The target is a HEAT repeat domain-containing protein from Streptomyces.

Target sequence: MTGPKSPTAWIESARQELDAPDAGRRDSCLEVVSDVLETGLLARDDAARDDAVRVVERLVAVALSDEGYELRESALHALCTATAPYELTHRVVAPLAAADGMEPLLLEYVLGVLGATGDRAALPAVGRFLRHHDSGVRREAADAVKELRWRLHPAREGTA

Starting minibinder sequence: SIEAVREALLAISREVGDPESKVRILEEILRRYGGRFSPSERLLVERWLKVLSFEYRKKMRKSGLRRR

The two are predicted to dock like this:
């Protein structure tokens, strides 16, 4: 049966799978987490929003952990996905600013997440990467600065 | 309204299965209606397009496509 399931029910199942000993199962779980975050269903009430914050905090922890590249990418991708339906505060994702040693493709995710916060505090963190040796990182840093500036000064950027 | 745009984006997210189709739909929305969006509405659509671009790149990397 293809009917929808309660968001809180899948969170409980996902939490158990994020602790699974098999990295493949953990990665599959992160993909499911990303899909659920994309729906925006956790923004519907205060309890669901508290669940969403806890999930985001766990994703940040995985991204900054000693997990392998694939798991860290999946966590960062889920964080990026969450930036569309939710307004992630800078406080929650700020630890990502200390990601200096990450692989360039992972840094691109970090920059996308920090750029989505709309918080002036993210400007120094993303600005550090405008002169990074990797061209993709430089491009994402420039995009992040542009998005932050637009969020901070919307009347200057709009046509109306 | 921003609420109407948000609900449309969420509906697309829930109903359309593949990121390529989602991108085409969002780009068409911007092409057809973008001049009438407020700055906030445009930013929201563009944020979703950015997220979809990351999804596509991850999908291509996981499929094992390699370049030499």
């Amino acid at each position: 049966m293809t009917g929808p399931k309660s968001p809180t029910a899948w969170i409980e199942s996902a939490r158990q799978e994020l602790d699974a000993p098999d990295a493949g199962r953990r990665d599959s779980c992160l993909e499911v987490v990303s899909d659920v975050l994309e729906t925006g269903l956790l923004a519907r009430d205060d309890a669901a929003r508290d669940d969403a914050v806890r999930v985001v905090e766990r994703l940040v922890a995985v991204a900054l952990s000693d997990e392998g590249y694939e798991l860290r990418e999946s966590a960062l991708h889920a964080l990026c996905t969450a930036t569309a339906p939710y307004e992630l505060t800078h406080r929650v994702v700020a630890p990502l600013a200390a990601a200096d040693g990450m692989e360039p493709l992972l840094l691109e995710y970090v920059l996308g997440v920090l750029g989505a916060t709309g918080d002036r505090a993210a400007l120094p963190a993303v600005g550090r990467f405008l002169r990074h040796h990797d061209s993709g990182v430089r491009r994402e840093a420039a995009d992040a600065v542009k998005e932050l500036r637009w969020r901070l000064h919307p009347a200057r950027e709009g046509t109306a | 309204s921003i609420e109407a745009v948000r609900e449309a984006l969420l509906a697309i997210s829930r109903e359309v299965g593949d990121p390529e189709s989602k991108v085409r739909i969002l780009e068409e929305i911007l092409r057809r209606y973008g001049g009438r969006f407020s700055p906030s509405e445009r930013l929201l659509v563009e944020r979703w397009l950015k997220v979809l671009s990351f999804e596509y790149r991850k999908k291509m990397r996981k499929s094992g496509l390699r370049r030499r």

Nothing here rests on a binding experiment; structures and outcomes alike are predictions.

What happens if we change the binder's Arg42 to Val and Arg61 to Trp, both in helix 3? The pair is predicted to be harmless but no help, so we keep the starting design. Val42 loses the arginine's contact with target Trp150. Trp61 only grazes target Tyr69 and Glu73, where Arg61 has a salt bridge to Glu73 and rests against Leu105. Neither arginine appears essential.

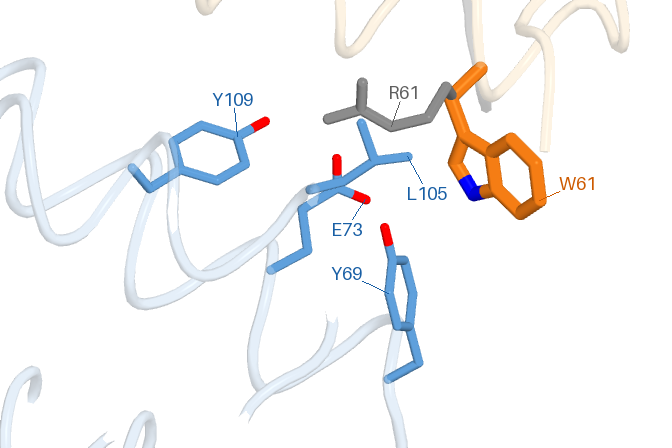
Arg61 to Trp near Glu73 and Leu105, with the old side chain gray, the new one orange and target residues blue. Here and below, any dashes link polar atoms that lie close in one sampled model; some don't hold up in repeat predictions, and the text doesn't count them.

What about Arg47 to Trp, also in helix 3, with Arg61 to Leu? This ranks far worse, and the binder can no longer be placed reliably. Arg47 hydrogen-bonds to target Thr83, lies against Ala84 and Ala116, and forms a salt bridge with Glu147. Tryptophan cannot supply that charge, and since position 61 has just tolerated a change, suspicion falls on 47.

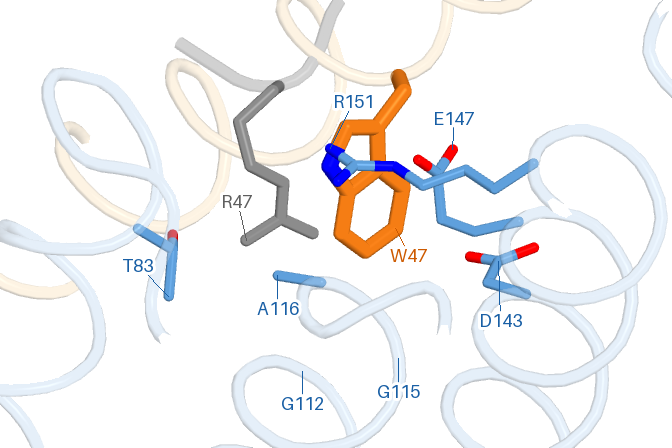
Arg47 to Trp, among target Thr83, Ala116 and Glu147.

How does the design fare with Lys22 to Arg in helix 2 and Glu55 to Arg in helix 3? Predicted affinity is about the same, and neither edit is kept. Position 22 retains its salt bridge to target Glu38. Arg55 replaces a like-charge approach to Glu38 with bridges to target Asp35 and Glu38, while binder Val51 loses touch with target Cys80. The contacts don't explain why better charge matching brings no gain.

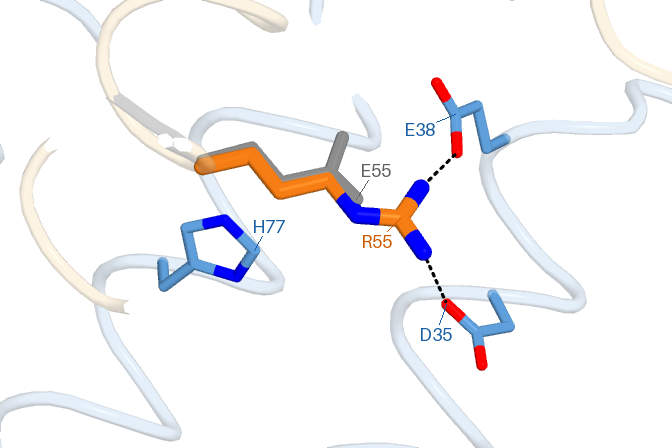
Glu55 to Arg, beside target Asp35, Glu38 and His77.

And if Glu55 to Arg comes with Arg47 to Leu? Computed binding goes down sharply, leaving no dependable model of the complex. Leucine is hydrophobic, like arginine's stem, but cannot reproduce its polar links to target Thr83 and Glu147. With Arg55 tolerated in the previous round, that loss is the likelier cause.

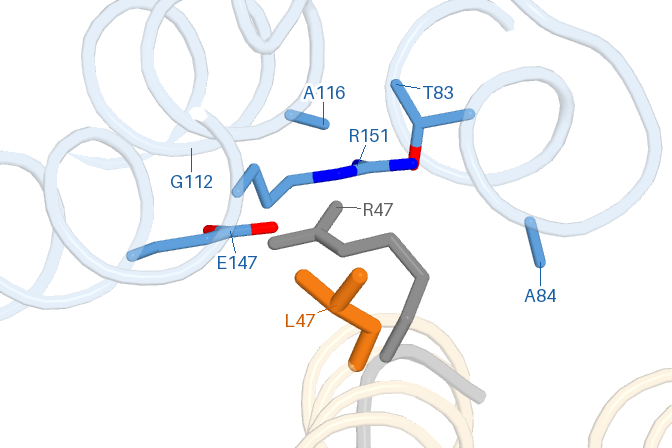
Arg47 to Leu, with target Thr83, Ala84 and Glu147.

What would you expect from Lys22 to Ser plus Trp48 to Met in helix 3? The predicted effect is neutral, so the starting design stays. Ser22 gives up the bridge to target Glu38. Met48 only brushes target Ala84, whereas tryptophan bonds to its backbone and also covers Pro85. The binder's helix 1 loses hydrogen bonds too, so these contacts seem dispensable here.

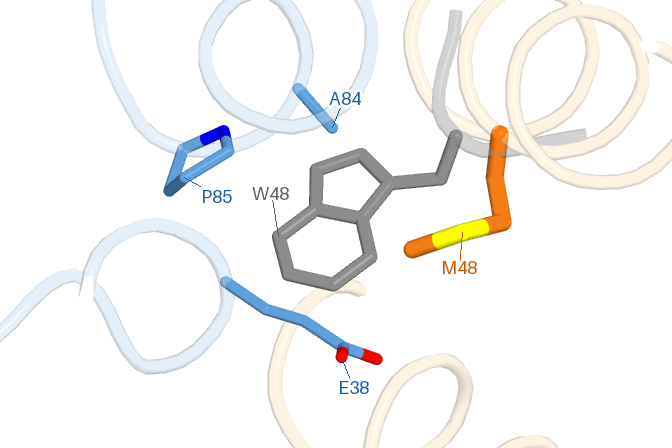
Trp48 to Met, near target Ala84 and Pro85.

Suppose we combine Arg14 to Met, in helix 1, with Glu55 to Arg? The design ranks about level and is set aside. Met14 loses the hydrogen bond to target Thr39's backbone and the contacts with Thr39 and Leu41, while Arg55 gains a bridge to target Glu38. A loss and a gain may cancel, or both may matter little.

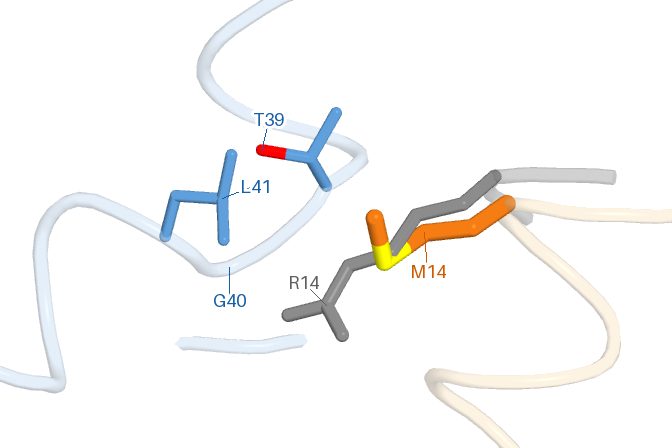
Arg14 to Met, beside target Thr39, Gly40 and Leu41.

What do Lys50 to Arg and Val51 to Ala do in the middle of helix 3? They are predicted to be harmful, and the binder's placement becomes uncertain. Lys50 pairs with target Glu140 and Asp143, and Val51 sits against target Cys80 and Thr81. Arginine preserves the charge while alanine removes bulk, so lost packing is plausible, though the edits are not separated.

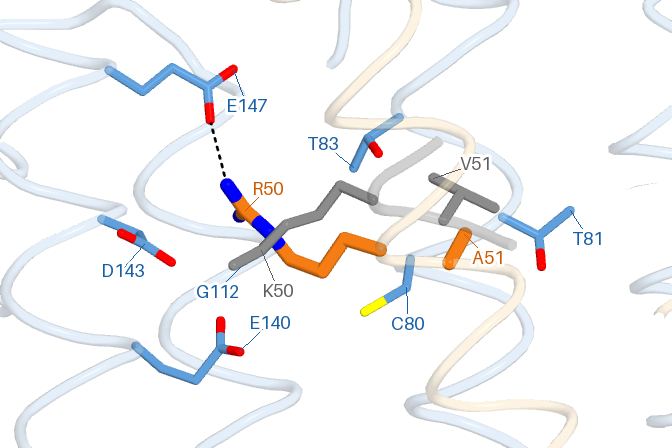
Lys50 to Arg and Val51 to Ala, with target Cys80, Thr81, Glu140 and Asp143.

How about Arg47 to Ala with Phe54 to Tyr, two turns along the same helix? Predicted affinity is far lower, with no trustworthy pose to inspect. Alanine is too short and nonpolar to replace arginine's interactions, and tyrosine adds a hydroxyl where Phe54 meets target Cys80, Glu108 and Tyr109. Either could hurt, but earlier rounds point toward position 47.

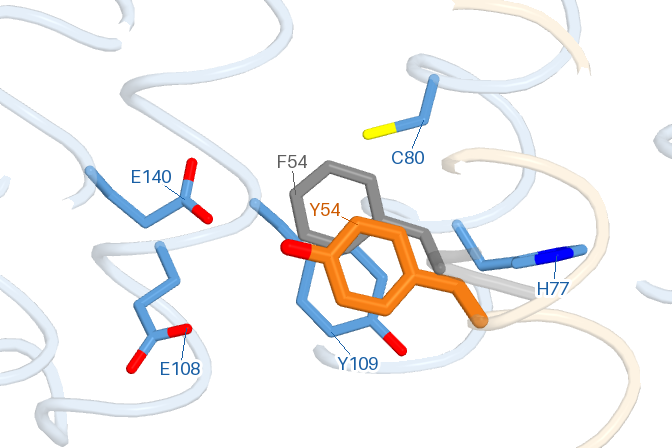
Phe54 to Tyr, among target Cys80, Glu108 and Tyr109.

Farther along helix 3, what follows from Lys58 to Gln and Arg61 to Asn? Computed binding holds steady, and we keep neither. Lys58 touches target Glu73, Ser74 and His77, whereas Gln58 concentrates on His77 and hydrogen-bonds to it. Asn61 trades the salt bridge with target Glu73 for a hydrogen bond. Neutral polar groups apparently suffice to match the original pair.

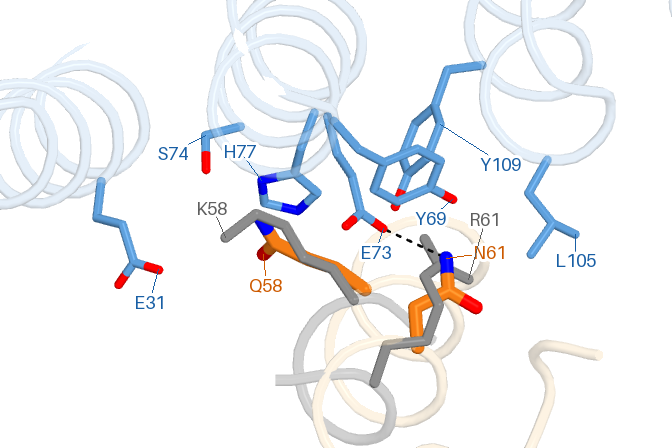
Lys58 to Gln and Arg61 to Asn, near target Glu73, Ser74 and His77.

Where do Trp48 to Glu and Phe54 to Gly leave us? The predicted effect is strongly negative, and no clear binding arrangement emerges. Gone are the rings that meet target Ala84 and Pro85 on one side and Cys80, Glu108 and Tyr109 on the other. Glycine may also loosen the helix, and glutamate brings negative charge toward an already acidic surface.

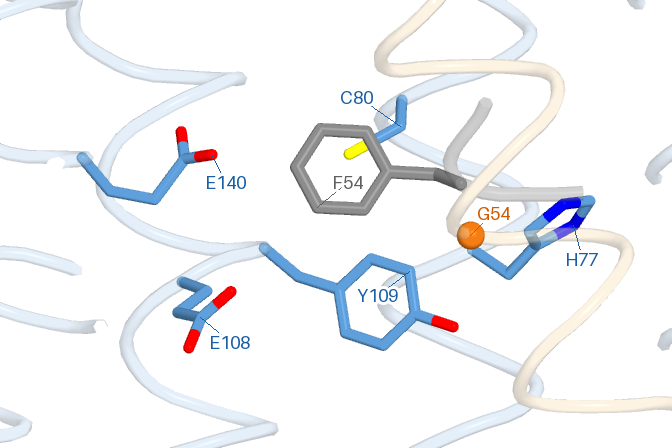
Phe54 to Gly, with target Cys80, Glu108 and Tyr109.

What if Ser13 to Lys, in helix 1, accompanies Arg47 to Val? The result ranks far worse, with the binder's position unresolved. Lysine replaces a small residue that hydrogen-bonds to the backbone of target Glu38, which could contribute. Yet valine cannot pair with target Glu147, and the drop matches every earlier removal of Arg47.

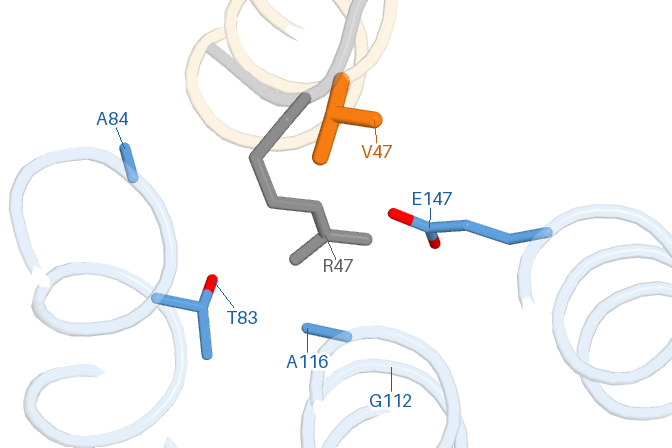
Arg47 to Val, laid onto the earlier design's pose beside target Thr83, Ala116 and Glu147.

Do Arg61 to Ile and Lys62 to Asn, late in helix 3, make a difference? They are predicted to be harmless, without earning a place. Salt bridges to target Glu73, Asp27 and Glu70 give way to glancing contacts with Leu105 and Glu73, and the binder's helix 1 sheds some contact too. Perhaps these bridges are exposed to water, where charge pairs often contribute little.

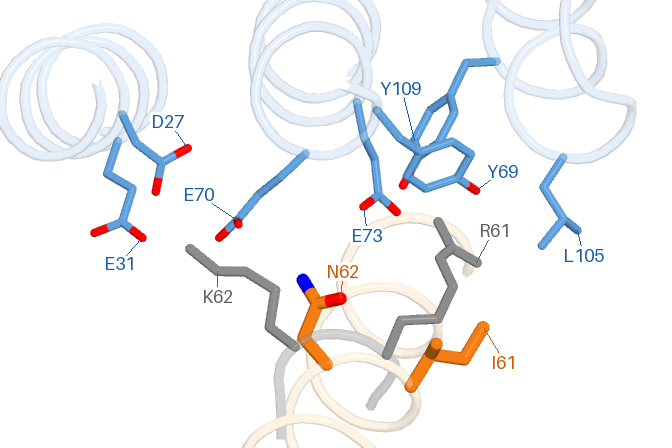
Arg61 to Ile and Lys62 to Asn, near target Asp27, Glu70, Glu73 and Leu105.

What comes of pairing Glu55 to Arg with Lys58 to Arg? Computed binding goes up, and this becomes the best design so far. Arg55 removes the like-charge pairing, bridges target Asp35 and Glu38, and hydrogen-bonds to Ser34 and Thr81. Where lysine only made packing contacts, Arg58 bridges target Glu31 and Glu73 and hydrogen-bonds to Ser74. Arginine's broad charged tip can engage several partners, which seems to suit this acidic patch. Arg55 has brought no gain in other pairings, so the benefit may come from Arg58 or from the combination.

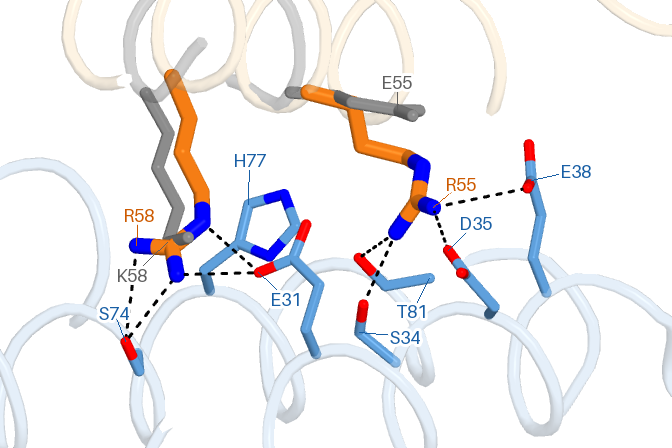
Lys58 to Arg and Glu55 to Arg, among target Glu31, Ser34, Asp35, Glu38 and Ser74.

Building on that design, what do Ser13 to Arg and Val51 to Asn bring? Predicted affinity is much lower, and the complex cannot be modelled with confidence. The edits remove the serine that bonds to target Glu38's backbone and put a polar amide where valine fits against target Cys80, Thr81 and Ala84. That spot may need a nonpolar group, although crowding at position 13 is also possible.

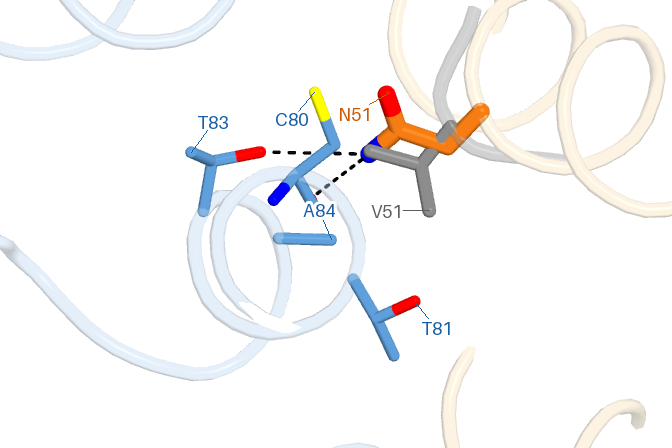
Val51 to Asn, with target Cys80, Thr81 and Ala84.

How would you rank Arg47 to Asn with Arg58 to Thr? It ranks far worse than the best design so far and has no settled pose. Both replacements are polar, but short and uncharged. They presumably cannot replace the bridges from position 47 to target Glu147 and from position 58 to target Glu31 and Glu73.

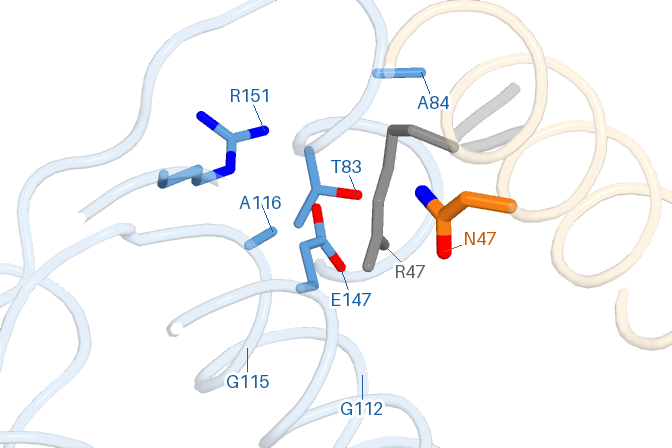
Arg47 to Asn, near target Thr83, Gly112 and Glu147.

What about Pro39 to Gln, early in helix 3, together with Leu52 to Lys in its middle? The predicted effect is positive, and both are carried forward. Gln39 lies against target Trp150, whereas proline touched Gly158. Leu52 scarcely reached target Glu38, but Lys52 rests on it and forms a salt bridge. Elsewhere, binder Ser13 gains contact with that glutamate, and binder Arg57 loses its bridge to target Glu108. The new charge pair is an appealing explanation, but either edit could be responsible.

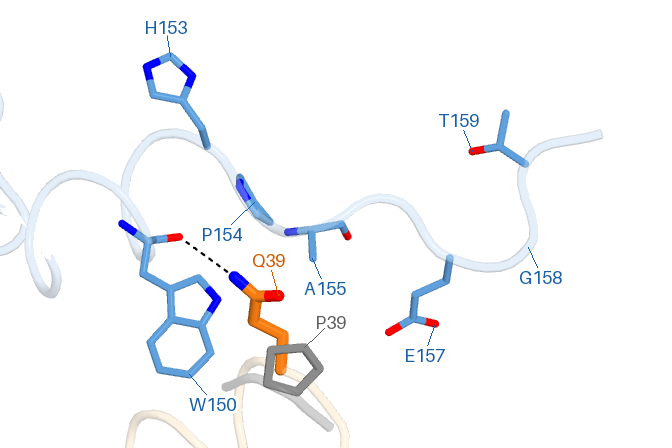
Pro39 to Gln, beside target Trp150, Pro154 and Gly158.

What happens with Lys52 to Arg and Arg55 to His? Computed binding goes down steeply, so both are dropped. Arg52 preserves the bridge to target Glu38. His55 still meets target His77 and Thr81, but loses the bridges to Asp35 and Glu38 and the bond to Ser34; binder Arg14 and Val51 also lose some packing. The shorter, mostly neutral histidine is the likelier cause.

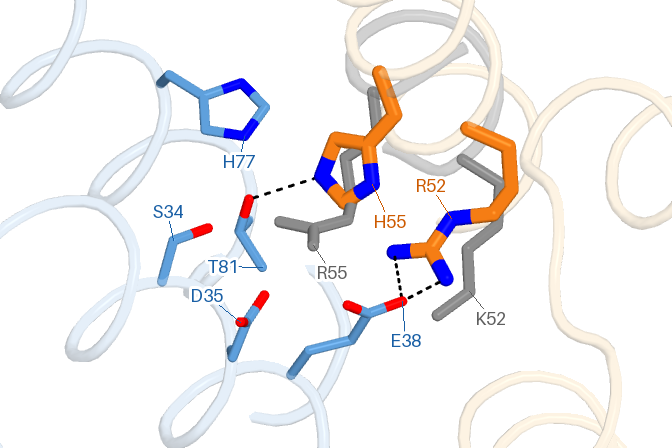
Arg55 to His and Lys52 to Arg, among target Ser34, Asp35, Glu38 and His77.

And Val51 to Glu with Phe54 to Trp? These are predicted to be very harmful, leaving the binding geometry in doubt. Glutamate puts a charge in valine's place against target Cys80, Thr81 and Ala84, while tryptophan may crowd the space by target Tyr109. Every replacement of Val51 has accompanied a decline, though always alongside another edit.

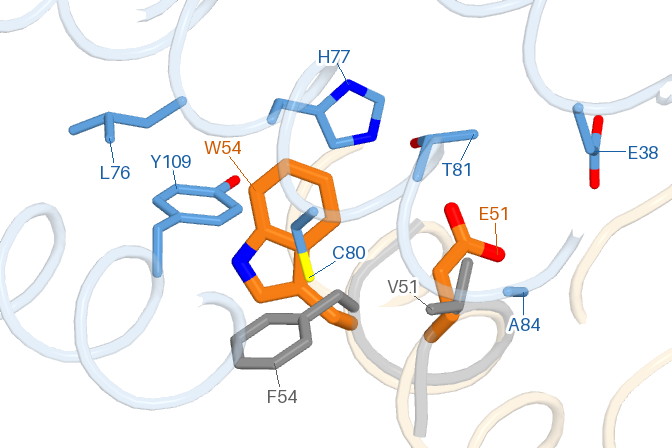
Phe54 to Trp and Val51 to Glu, laid onto the earlier design's pose near target Cys80, Thr81 and Tyr109.

What do you make of Trp48 to Tyr with Phe54 to Thr? The pair ranks better, and we keep both. Tyr48 stays against target Ala84 but loses the backbone bond and the Pro85 contact. Of phenylalanine's partners, Thr54 retains only target Tyr109. Binder Arg58 gains packing against target Glu73, while binder Arg47 loses a backbone bond to target Gly112. These mostly reduced contacts don't explain the gain. Smaller side chains might let the helix settle, but size alone cannot be the rule, given how glutamate and glycine fared here.

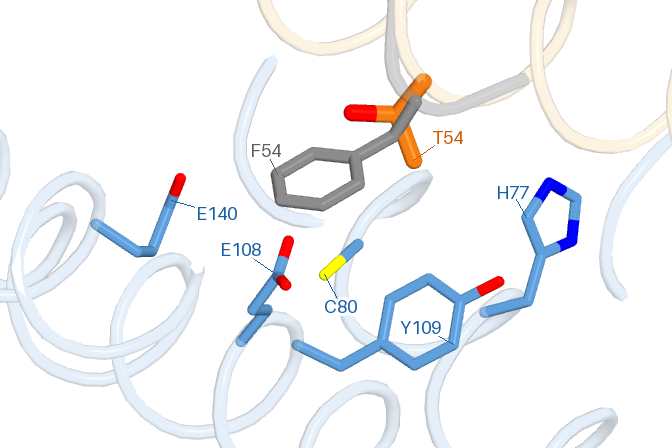
Phe54 to Thr, with target Cys80, Glu108 and Tyr109.

That last design is the best overall, ranking far better than the start, with a confidently predicted interface. It carries Pro39 to Gln, Trp48 to Tyr, Leu52 to Lys, Phe54 to Thr, Glu55 to Arg and Lys58 to Arg.

Final sequence: SIEAVREALLAISREVGDPESKVRILEEILRRYGGRFSQSERLLVERYLKVKSTRYRRKMRKSGLRRR

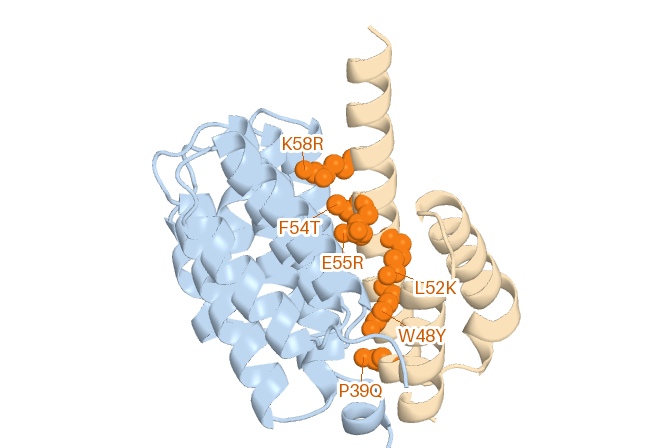
The whole final complex, with the target pale blue, the binder pale orange and side chains that differ from the start as orange spheres.

So what does this target want from a binder? The predictions favor a helix 3 that presents long, positive side chains to the target's acidic patches. Arg47 is the clearest case: it reaches target Thr83 and Glu147, and every design without it ranks far worse. Arg55 and Arg58 together engage target Glu31, Asp35, Glu38 and Glu73, with Lys52 also meeting Glu38, while Lys50 pairs with target Glu140 and Asp143.

Among these charges, the predictions favor a compact, nonpolar Val51 and the combination of Tyr48 and Thr54, with Gln39 lying against target Trp150 near the start of the helix. Binder positions 14, 22, 42, 61 and 62 look forgiving, even where they form salt bridges. Bearing in mind that all edits came in pairs, the predictions argue against replacing Arg47, shrinking Val51 or making it polar, putting histidine at 55, and combining an acid at 48 with glycine at 54.